The antibody Fv in this study covered a largely helical surface of a bacterial DUF1828 domain-containing protein, along with the loop leading into one helix and the protein's C-terminal tail. All structures were modeled, and every effect on binding is an estimate that has not been tested in the laboratory.

Target sequence: MICTTIISKVGFECFPIGEGLLRIISPFTYGNDGEHVGAFIQQISDGSYKISDQGDTLLNMEARGITLNQRQLDILRSVLAHEGVELNERGEILKWAREESELEQAISDIIRASILASNGKLSSKSAITMGN

Starting Fv: VH: QVQLQQSDAELVKPGASVKISCKASGYNLTEDIAHWVKQKPEQGLEWIGYIYAEYGLIKYNEKFKGKATLTADKSSSTAYMQLNSLTSEDSAVYFCKMENGDYWGQGTTLTVSS VL: DIVMTQSQKFMSTSLGNRVSVTCKASQNVGNFVAWFQQKPGQSPKTLIYSASTRASGVPDRFTGSGSGTDFTLTINNVQSEDLAEYFCQQDLSSYLTFGGGTKLEIK

Co-folded model of the target and the binder:
């Protein structure tokens, strides 16, 4: 599993951080001056891959004062499923890939989903507070 | 700038159906979550459900499943709630409310009279 | 599901006084409680969210407190325009529920 064969988009960085584990950093950020949106690629023993944000998006939202209640988390999970990614009980945005040829699209899906979640359309307001 | 305009009061017979509208100006409500709330005199507020039209997501309070049907139209920025098989228990003021911001419709009074 | 109980249906007070409207949740809802004001013939208006945060444009004389199961809306220096019904609401769960309301009358 080699970075140069997985992603070739301008502005993306990829580096190994462990056995069977890659870190992807996109050119997009959480907000104007925030951390870069990224992903982790974990190779699984059966030859498949887990692509996830390892919970970074929800954690970043919390650091910005945005905490989703259970109702809002349920809505976000449904929105992310519509976008082809999962939100698990640990707060990870994730997708599975069967083979290496699927990784570039999966990375794109995770990055796009993370940006969608963080942009405030499902911000952590009470049912009646504003999200602008 | 954002205003939610609901349809006019309705007087209907038991057993009929009614469709209440909620039109947003200054904002396309299908890009946000629209809630519907029922208010009977002396009984307070009950949440009916929501629609998030952009993603095709609809959720109902179990009490209102089969009674209420939520739809929306993106081109007109309008949410709709249809109430079926009306009885006197459905007589109430109905509000639409957007998830984001403190934006409420003015309310639609429904009277079911024999 | 989660029942929000406002034990006082009516309260009466005089201008300038301090009143407290209480709300009890049937289970722990953390700080996921909002308070609404509804004046006669009008739509509800958000006063407090997250138990203690005032919504934009709400006067300082409105304060919210509490967490878990017991919540209080306090109105200091009551004004004539505070004649309204006040509702609490939880939004922790997927099904939103409201308290039964407390009508404030001003003598």
């Amino acid at each position: 599993m080699i970075c140069t064969t997985i992603i070739s988009k301008v502005g993306f960085e990829c580096f190994p951080i462990g056995e069977g584990l890659l870190r992807i950093i996109s050119p997009f950020t959480y907000g104007n001056d925030g951390e870069h949106v990224g992903a982790f690629i974990q190779q699984i023993s059966d030859g498949s891959y887990k692509i996830s944000d390892q919970g970074d998006t929800l954690l970043n939202m919390e650091a910005r004062g945005i905490t989703l209640n259970q109702r809002q988390l349920d809505i976000l999970r449904s929105v992310l499923a519509h976008e082809g990614v999962e939100l698990n009980e640990r707060g990870e945005i994730l997708k599975w890939a069967r083979e290496e040829s699927e990784l570039e699209q999966a990375i794109s899906d995770i990055i796009r989903a993370s940006i969608l979640a963080s942009n405030g359309k499902l911000s952590s307001k009470s049912a009646i507070t504003m999200g602008n | 700038q954002v205003q939610l305009q609901q349809s006019d009061a309705e007087l209907v017979k038991p057993g009929a159906s009614v469709k209440i509208s909620c039109k947003a100006s200054g904002y396309n409500l299908t890009e946000d979550i629209a809630h519907w709330v029922k208010q009977k005199p002396e009984q307070g507020l009950e949440w009916i459900g929501y629609i998030y039209a952009e993603y095709g997501l609809i959720k109902y309070n179990e009490k209102f499943k089969g009674k209420a049907t939520l739809t929306a139209d993106k081109s007109s920025s309008t949410a709709y709630m249809q109430l079926n098989s009306l009885t006197s228990e459905d007589s109430a003021v109905y509000f639409c409310k957007m998830e984001n911001g403190d934006y409420w419709g003015q309310g639609t009074t429904l009277t079911v009279s024999s | 599901d989660i029942v929000m109980t406002q034990s006082q249906k009516f309260m009466s007070t005089s201008l300038g006084n301090r009143v407290s409207v209480t709300c009890k949740a049937s289970q722990n809802v953390g700080n996921f409680v909002a308070w609404f004001q509804q004046k006669p013939g009008q739509s509800p208006k958000t006063l407090i969210y997250s138990a203690s945060t005032r919504a934009s444009g709400v006067p300082d004389r409105f304060t919210g407190s509490g967490s878990g199961t017991d919540f209080t809306l306090t109105i200091n220096n009551v004004q004539s325009e505070d004649l309204a019904e006040y509702f609490c609401q939880q939004d922790l769960s997927s099904y939103l529920t409201f308290g039964g309301g407390t009508k404030l009358e001003i003598k």

Antibody residues carry the prefix H: for the heavy chain or L: for the light chain, and residues without a prefix belong to the target. Numbering runs sequentially along each chain. Each step made one or two substitutions in the current lead, the best design up to that point, and was compared with it.

## Step 1: H:Tyr55→His + L:Phe32→Tyr

H:Tyr55 in CDR-H2 lay against the target's Val79 and His82, while L:Phe32 in CDR-L1 rested on Asn69. Predicted affinity decreased sharply, and the starting design remained the lead. The variant could not be placed reliably on the target. Histidine offers less hydrophobic surface and tyrosine adds a hydroxyl that needs room, but either change could have been responsible.

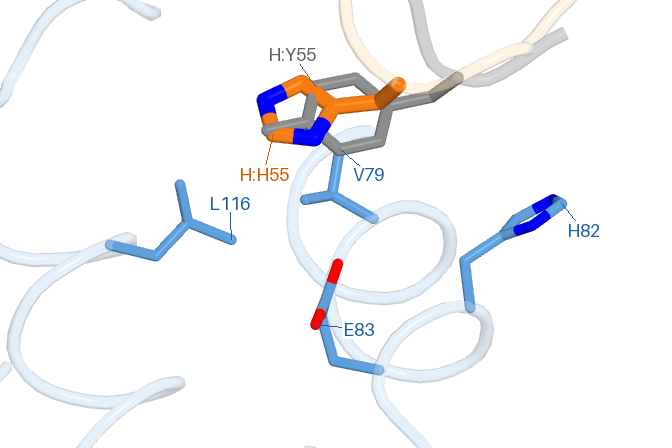
H:Tyr55→His near Val79, His82, Glu83 and Leu116, with the old side chain in gray, the new one in orange and target residues in blue. Throughout, dashed lines are the polar contacts of just the one model drawn; the text counts only contacts that most of the models share.

## Step 2: L:Ser93→Ala + L:Ser94→Thr

Both CDR-L3 serines grazed Arg71, and L:Ser94 also brushed Asp74. The pair left predicted affinity about the same and was not kept. The pose shifted, L:Thr94 hydrogen-bonded to Asp74, and the backbone of L:Asp91 gained a hydrogen bond to Arg71. Such bonds may do little more than replace those made with water.

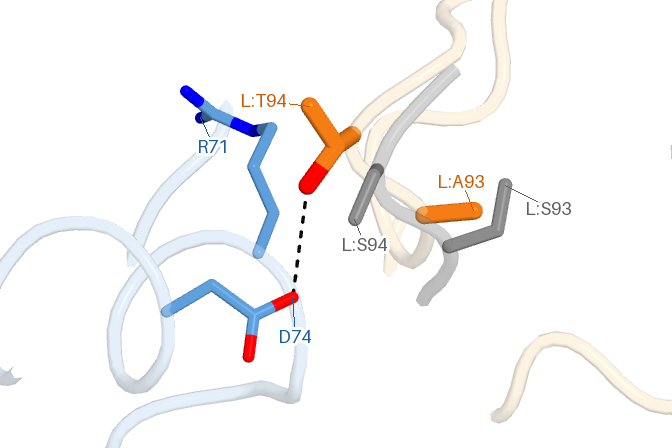
L:Ser93→Ala + L:Ser94→Thr beside Arg71 and Asp74.

## Step 3: L:Asp91→Ile

L:Asp91 in CDR-L3 formed a salt bridge with Arg71 and hydrogen-bonded to Asn69 through both side chain and backbone. Isoleucine was predicted to weaken binding severely and was discarded. No dependable pose emerged, probably because a hydrocarbon side chain can neither balance the arginine's charge nor bond to the asparagine.

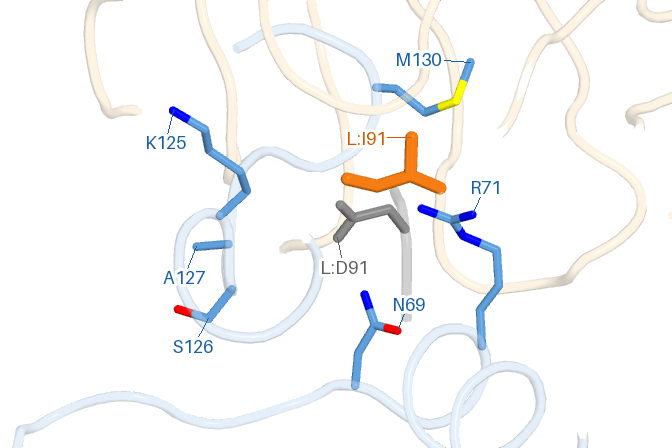
L:Asp91→Ile with Asn69, Arg71 and nearby tail residues.

## Step 4: H:Asn100→Ser

H:Asn100 in CDR-H3 made only glancing contact with Lys121, Lys125 and Thr129. With serine, predicted affinity held steady, and the lead stood. In a shifted pose, the smaller residue skimmed Lys121, Ser124 and Met130, suggesting that neither polar side chain contributed much.

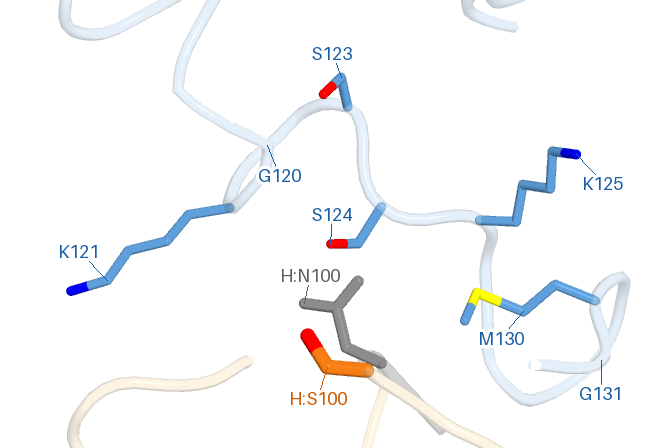
H:Asn100→Ser among Lys121, Ser124, Lys125 and Met130.

## Step 5: L:Tyr49→Trp

The framework residue L:Tyr49 leaned against Thr129 in the target's tail. Tryptophan made no appreciable difference to predicted binding and was not adopted. Its ring lay against Lys125 instead, apparently trading one tail contact for another of similar worth.

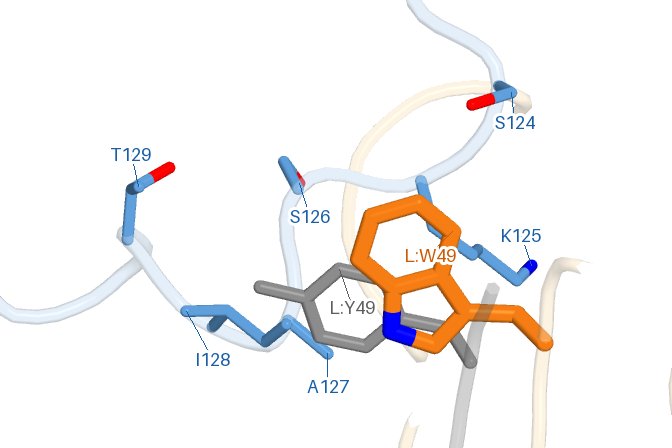
L:Tyr49→Trp alongside the tail from Ser124 to Thr129.

## Step 6: L:Asp91→Gln

This step again replaced the aspartate that engaged Asn69 and Arg71, now with a polar amide. Predicted affinity decreased steeply, so the aspartate stayed. The model could not settle on a binding mode. Glutamine can form hydrogen bonds but is longer and uncharged; taken with isoleucine, it suggested that the site needed a negative charge, a short reach, or both.

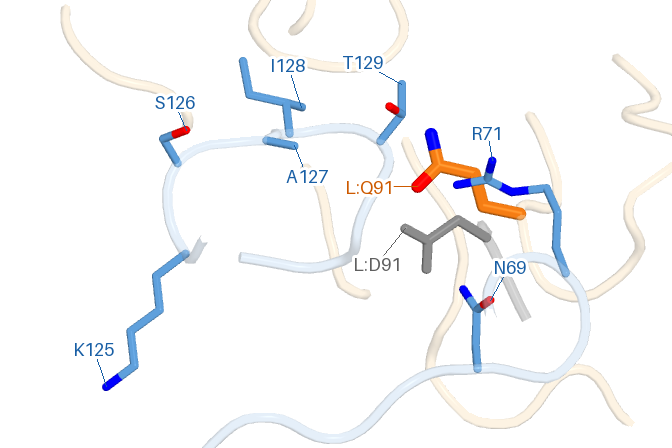
L:Asp91→Gln near Asn69, Arg71 and tail residues Lys125 to Thr129.

## Step 7: H:Glu99→Asp

From CDR-H3, H:Glu99 made its own salt bridge to Arg71. Shortening it to aspartate was predicted to diminish binding, and the substitution was dropped. The variant's placement was uncertain. The charge was preserved, so the likely problem was that a side chain one methylene shorter reached the arginine less well.

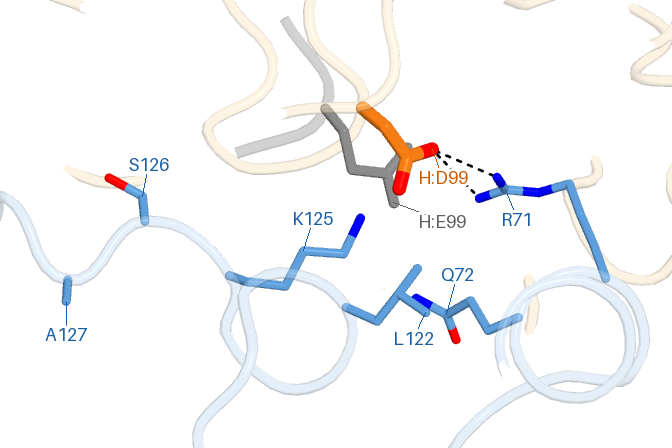
H:Glu99→Asp with Arg71, Gln72, Leu122 and neighboring tail residues.

## Step 8: H:Glu99→Gln

Glutamine kept the length of the glutamate that paired with Arg71 while removing its charge. A large decrease in predicted affinity followed, leaving the lead unchanged. Again there was no trustworthy pose. Because this loss exceeded that with aspartate, charge appeared to matter most here, with reach also contributing.

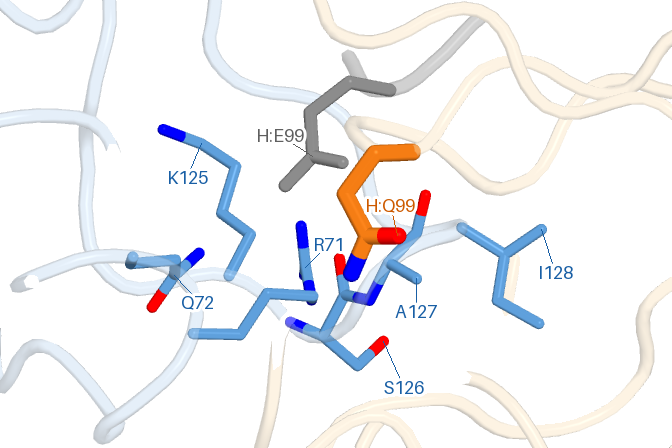
H:Glu99→Gln, overlaid on the earlier design's pose, near Arg71, Gln72 and Lys125 to Ile128.

## Step 9: H:Tyr52→Trp

H:Tyr52 in CDR-H2 nestled against a hydrophobic patch formed by Ile75, Val79 and Leu122. The larger ring was predicted to weaken binding greatly and was rejected. The variant did not dock convincingly. Tryptophan suits hydrophobic surfaces in general, but its fused rings may have been too wide for this space.

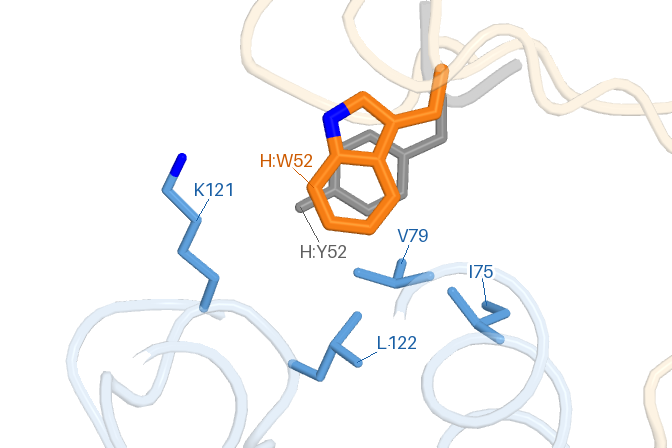
H:Tyr52→Trp facing Ile75, Val79, Lys121 and Leu122.

## Step 10: H:Gly101→Ile + L:Leu92→Met

H:Gly101 in CDR-H3 just brushed Ile128, and L:Leu92 in CDR-L3 shared a backbone-to-backbone hydrogen bond with Arg71. Predicted affinity was essentially unchanged, and neither substitution was retained. H:Ile101 found no lasting partner, while the backbone of L:Met92 bonded to that of Gln70. As the pose moved, L:Tyr49 gained contact with Lys125 and L:Leu96 lost contact with Arg71, so gains and losses may have canceled.

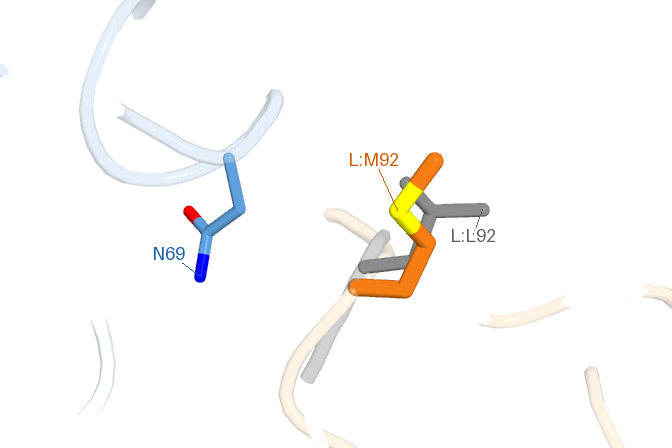
L:Leu92→Met beside Asn69.

## Step 11: L:Phe32→Trp

L:Phe32, which rested on Asn69, was this time changed alone. Predicted affinity increased, and the variant became the current lead. L:Trp32 covered Thr67 as well as Asn69, so the loop probably had room for a broader aromatic face. Elsewhere, H:His35 gained contact with Ile128, and L:Ala34 and L:Phe36 with Thr129, which may also have helped.

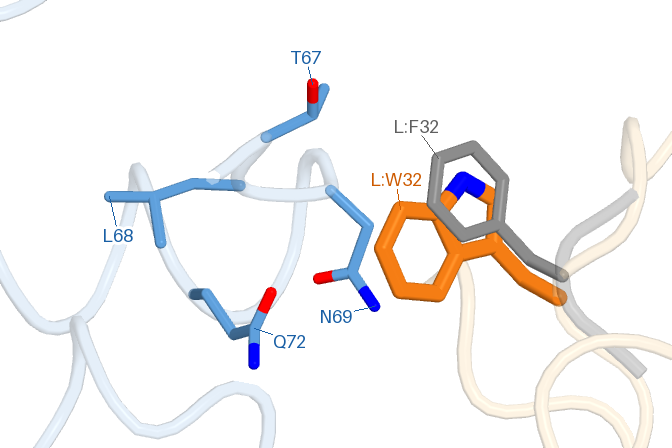
L:Phe32→Trp against Thr67, Leu68, Asn69 and Gln72.

## Step 12: L:Ser93→Val + L:Tyr95→Pro

In CDR-L3, L:Ser93 lightly touched Arg71, and L:Tyr95 had no persistent target contact. Together the substitutions were predicted to boost binding, and both joined L:Trp32 in the lead. L:Val93 settled against Gln70, while L:Pro95 stayed off the target. L:Tyr49 and L:Asp91 gained contacts with Thr129 and Ile128, respectively, and L:Thr46 lost a hydrogen bond to the Thr129 backbone. Valine may have improved packing and proline may have stiffened the loop, but their contributions were not separated.

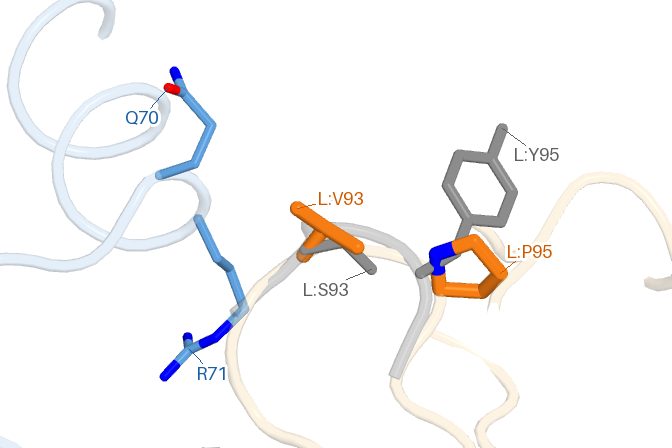
L:Ser93→Val + L:Tyr95→Pro near Gln70 and Arg71.

## Step 13: L:Ala55→Gln

L:Ala55 in CDR-L2 had no regular partner on the target. Lengthening it had little effect on predicted affinity, and alanine was kept. L:Gln55 only skimmed Ala127. H:Val37 picked up Met130, while L:Tyr49 lost Thr129 and L:Asp91 lost Ile128, another apparently even exchange along the tail.

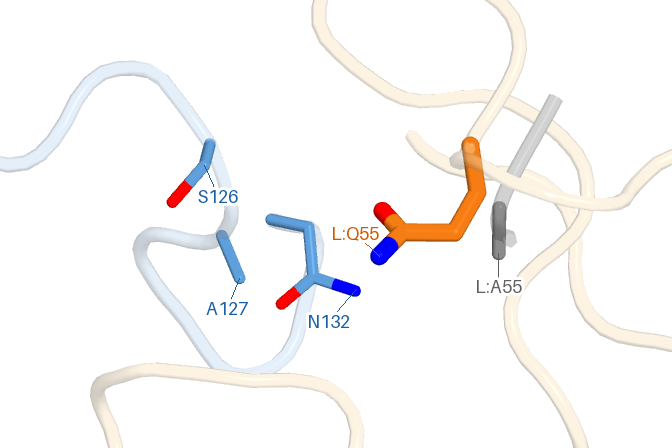
L:Ala55→Gln near Ser126, Ala127 and Asn132.

## Step 14: H:Glu99→Gly + L:Gly30→Asn

H:Glu99 was salt-bridged to Arg71, whereas L:Gly30 in CDR-L1 made no consistent target contact. The combination was predicted to diminish binding drastically and was set aside. No reliable complex was obtained. Losing the carboxylate was the likeliest cause, given steps 7 and 8, although harm from L:Asn30 could not be excluded.

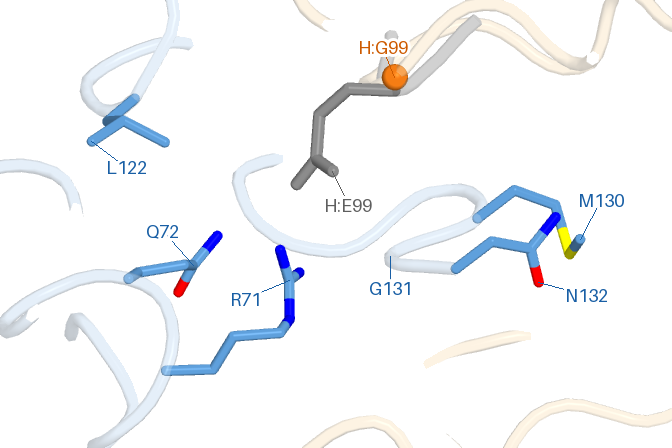
H:Glu99→Gly, overlaid on the earlier design's pose, with Arg71, Gln72, Leu122 and Met130 to Asn132.

## Step 15: L:Leu92→Tyr + L:Leu96→Asn

Both CDR-L3 leucines met Arg71, L:Leu92 through a backbone hydrogen bond and L:Leu96 through side-chain packing. Predicted affinity stayed level, and the lead did not change. L:Tyr92 lay against Gln70 and made backbone-to-backbone bonds with Gln70 and Arg71. However, L:Asn96 only grazed Arg71, and L:Tyr49 lost Thr129. A gain at one position may have masked a loss at the other.

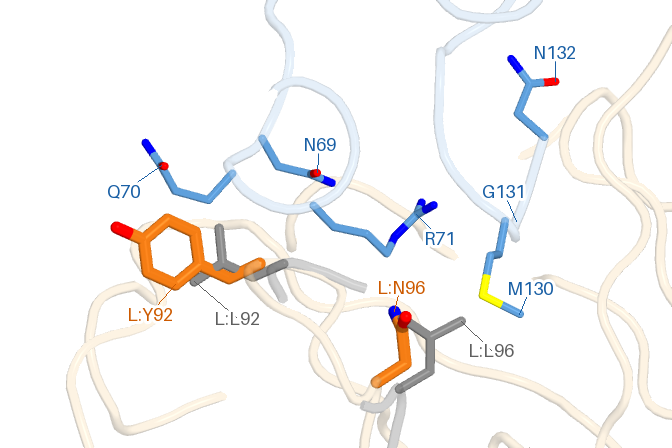
L:Leu92→Tyr + L:Leu96→Asn around Asn69, Gln70, Arg71 and Met130 to Asn132.

## Step 16: H:Tyr52→Phe + H:Lys97→Phe

In the current lead, H:Tyr52 contacted Ile75 and Val79, while H:Lys97 in CDR-H3 no longer held its initial hydrogen bond to the Ile128 backbone. The pair was predicted to bind about as well as the lead and was not carried forward. H:Phe52 reached Ile75, Val79 and Leu122, and H:Phe97 brushed Lys125. The pose shifted, adding contacts for L:Tyr49 and L:Leu92 and removing others for H:Asp32 and L:Asp91. Position 52 therefore seemed to accept a single aromatic ring with or without its hydroxyl.

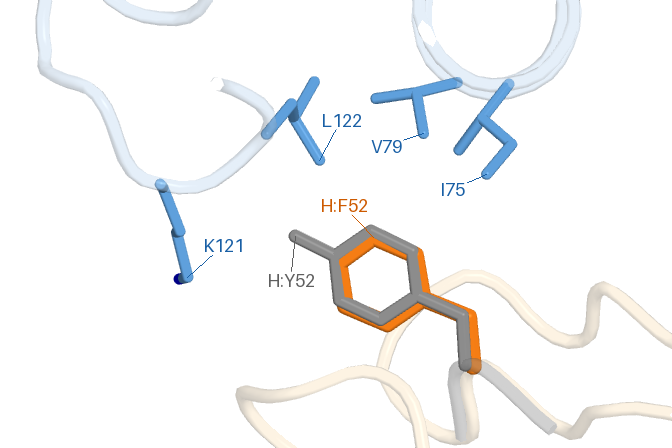
H:Tyr52→Phe facing Ile75, Val79, Lys121 and Leu122.

## Step 17: L:Leu92→Asn

L:Leu92, bonded backbone to backbone with Arg71, was now replaced on its own. Asparagine was predicted to strengthen binding and entered the lead. L:Asn92 made main-chain bonds with both Gln70 and Arg71, and its side chain also hydrogen-bonded to the Gln70 backbone. L:Asp91 regained a hydrogen bond to Asn69 while losing contact with Ile128. The side-chain bond, seen with neither methionine nor tyrosine, plausibly explained the gain.

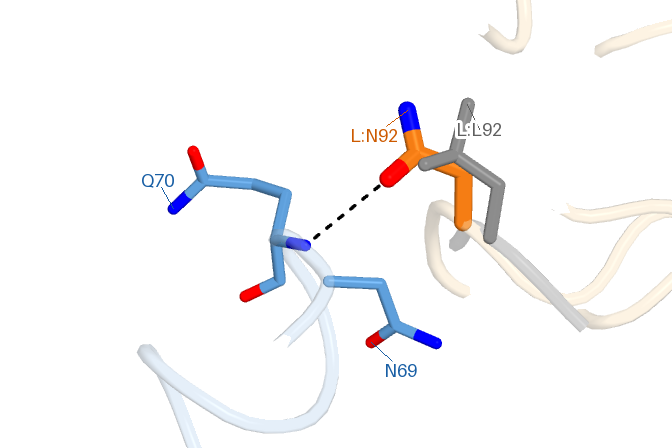
L:Leu92→Asn beside Asn69 and Gln70.

## The resulting design

The best design overall carried L:Phe32→Trp + L:Leu92→Asn + L:Ser93→Val + L:Tyr95→Pro. Its predicted affinity was far higher than that of the starting Fv, although the modeled interface was only moderately certain.

Final Fv: VH: QVQLQQSDAELVKPGASVKISCKASGYNLTEDIAHWVKQKPEQGLEWIGYIYAEYGLIKYNEKFKGKATLTADKSSSTAYMQLNSLTSEDSAVYFCKMENGDYWGQGTTLTVSS VL: DIVMTQSQKFMSTSLGNRVSVTCKASQNVGNWVAWFQQKPGQSPKTLIYSASTRASGVPDRFTGSGSGTDFTLTINNVQSEDLAEYFCQQDNVSPLTFGGGTKLEIK

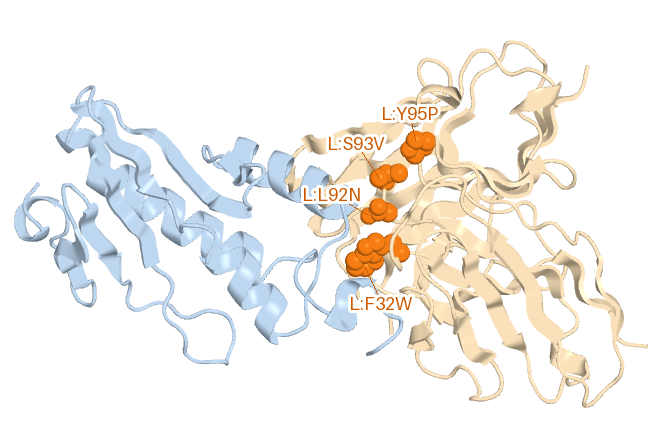
The whole final complex, with the target in pale blue, the Fv in pale orange and side chains that differ from the start as orange spheres.

## What the predictions favored

Above all, the predictions favored a pair of carboxylates at the target's Arg71: a short one at L:Asp91, which also bonded to Asn69, and a longer one at H:Glu99. L:Leu96 packed against the same arginine.

Along Thr67 to Gln70, they favored the broad ring of L:Trp32 and a small amide at L:Asn92 able to bond to the target's backbone. L:Val93, lying against Gln70, was favored together with L:Pro95.

The helical face around Ile75, Ser78, Val79 and Leu116 was matched by aromatic and aliphatic side chains at H:Ile33, H:Tyr50, H:Tyr52, H:Tyr55 and H:Leu57. Of these, only positions 52 and 55 were varied, and a single ring suited position 52.

The predictions argued against removing either acidic charge, shortening H:Glu99, enlarging H:Tyr52 to tryptophan, or combining H:His55 with L:Tyr32. Substitutions facing the C-terminal tail mostly reshuffled contacts without predicted benefit, so the models favored keeping both salt bridges and refining the fit around Thr67 to Arg71.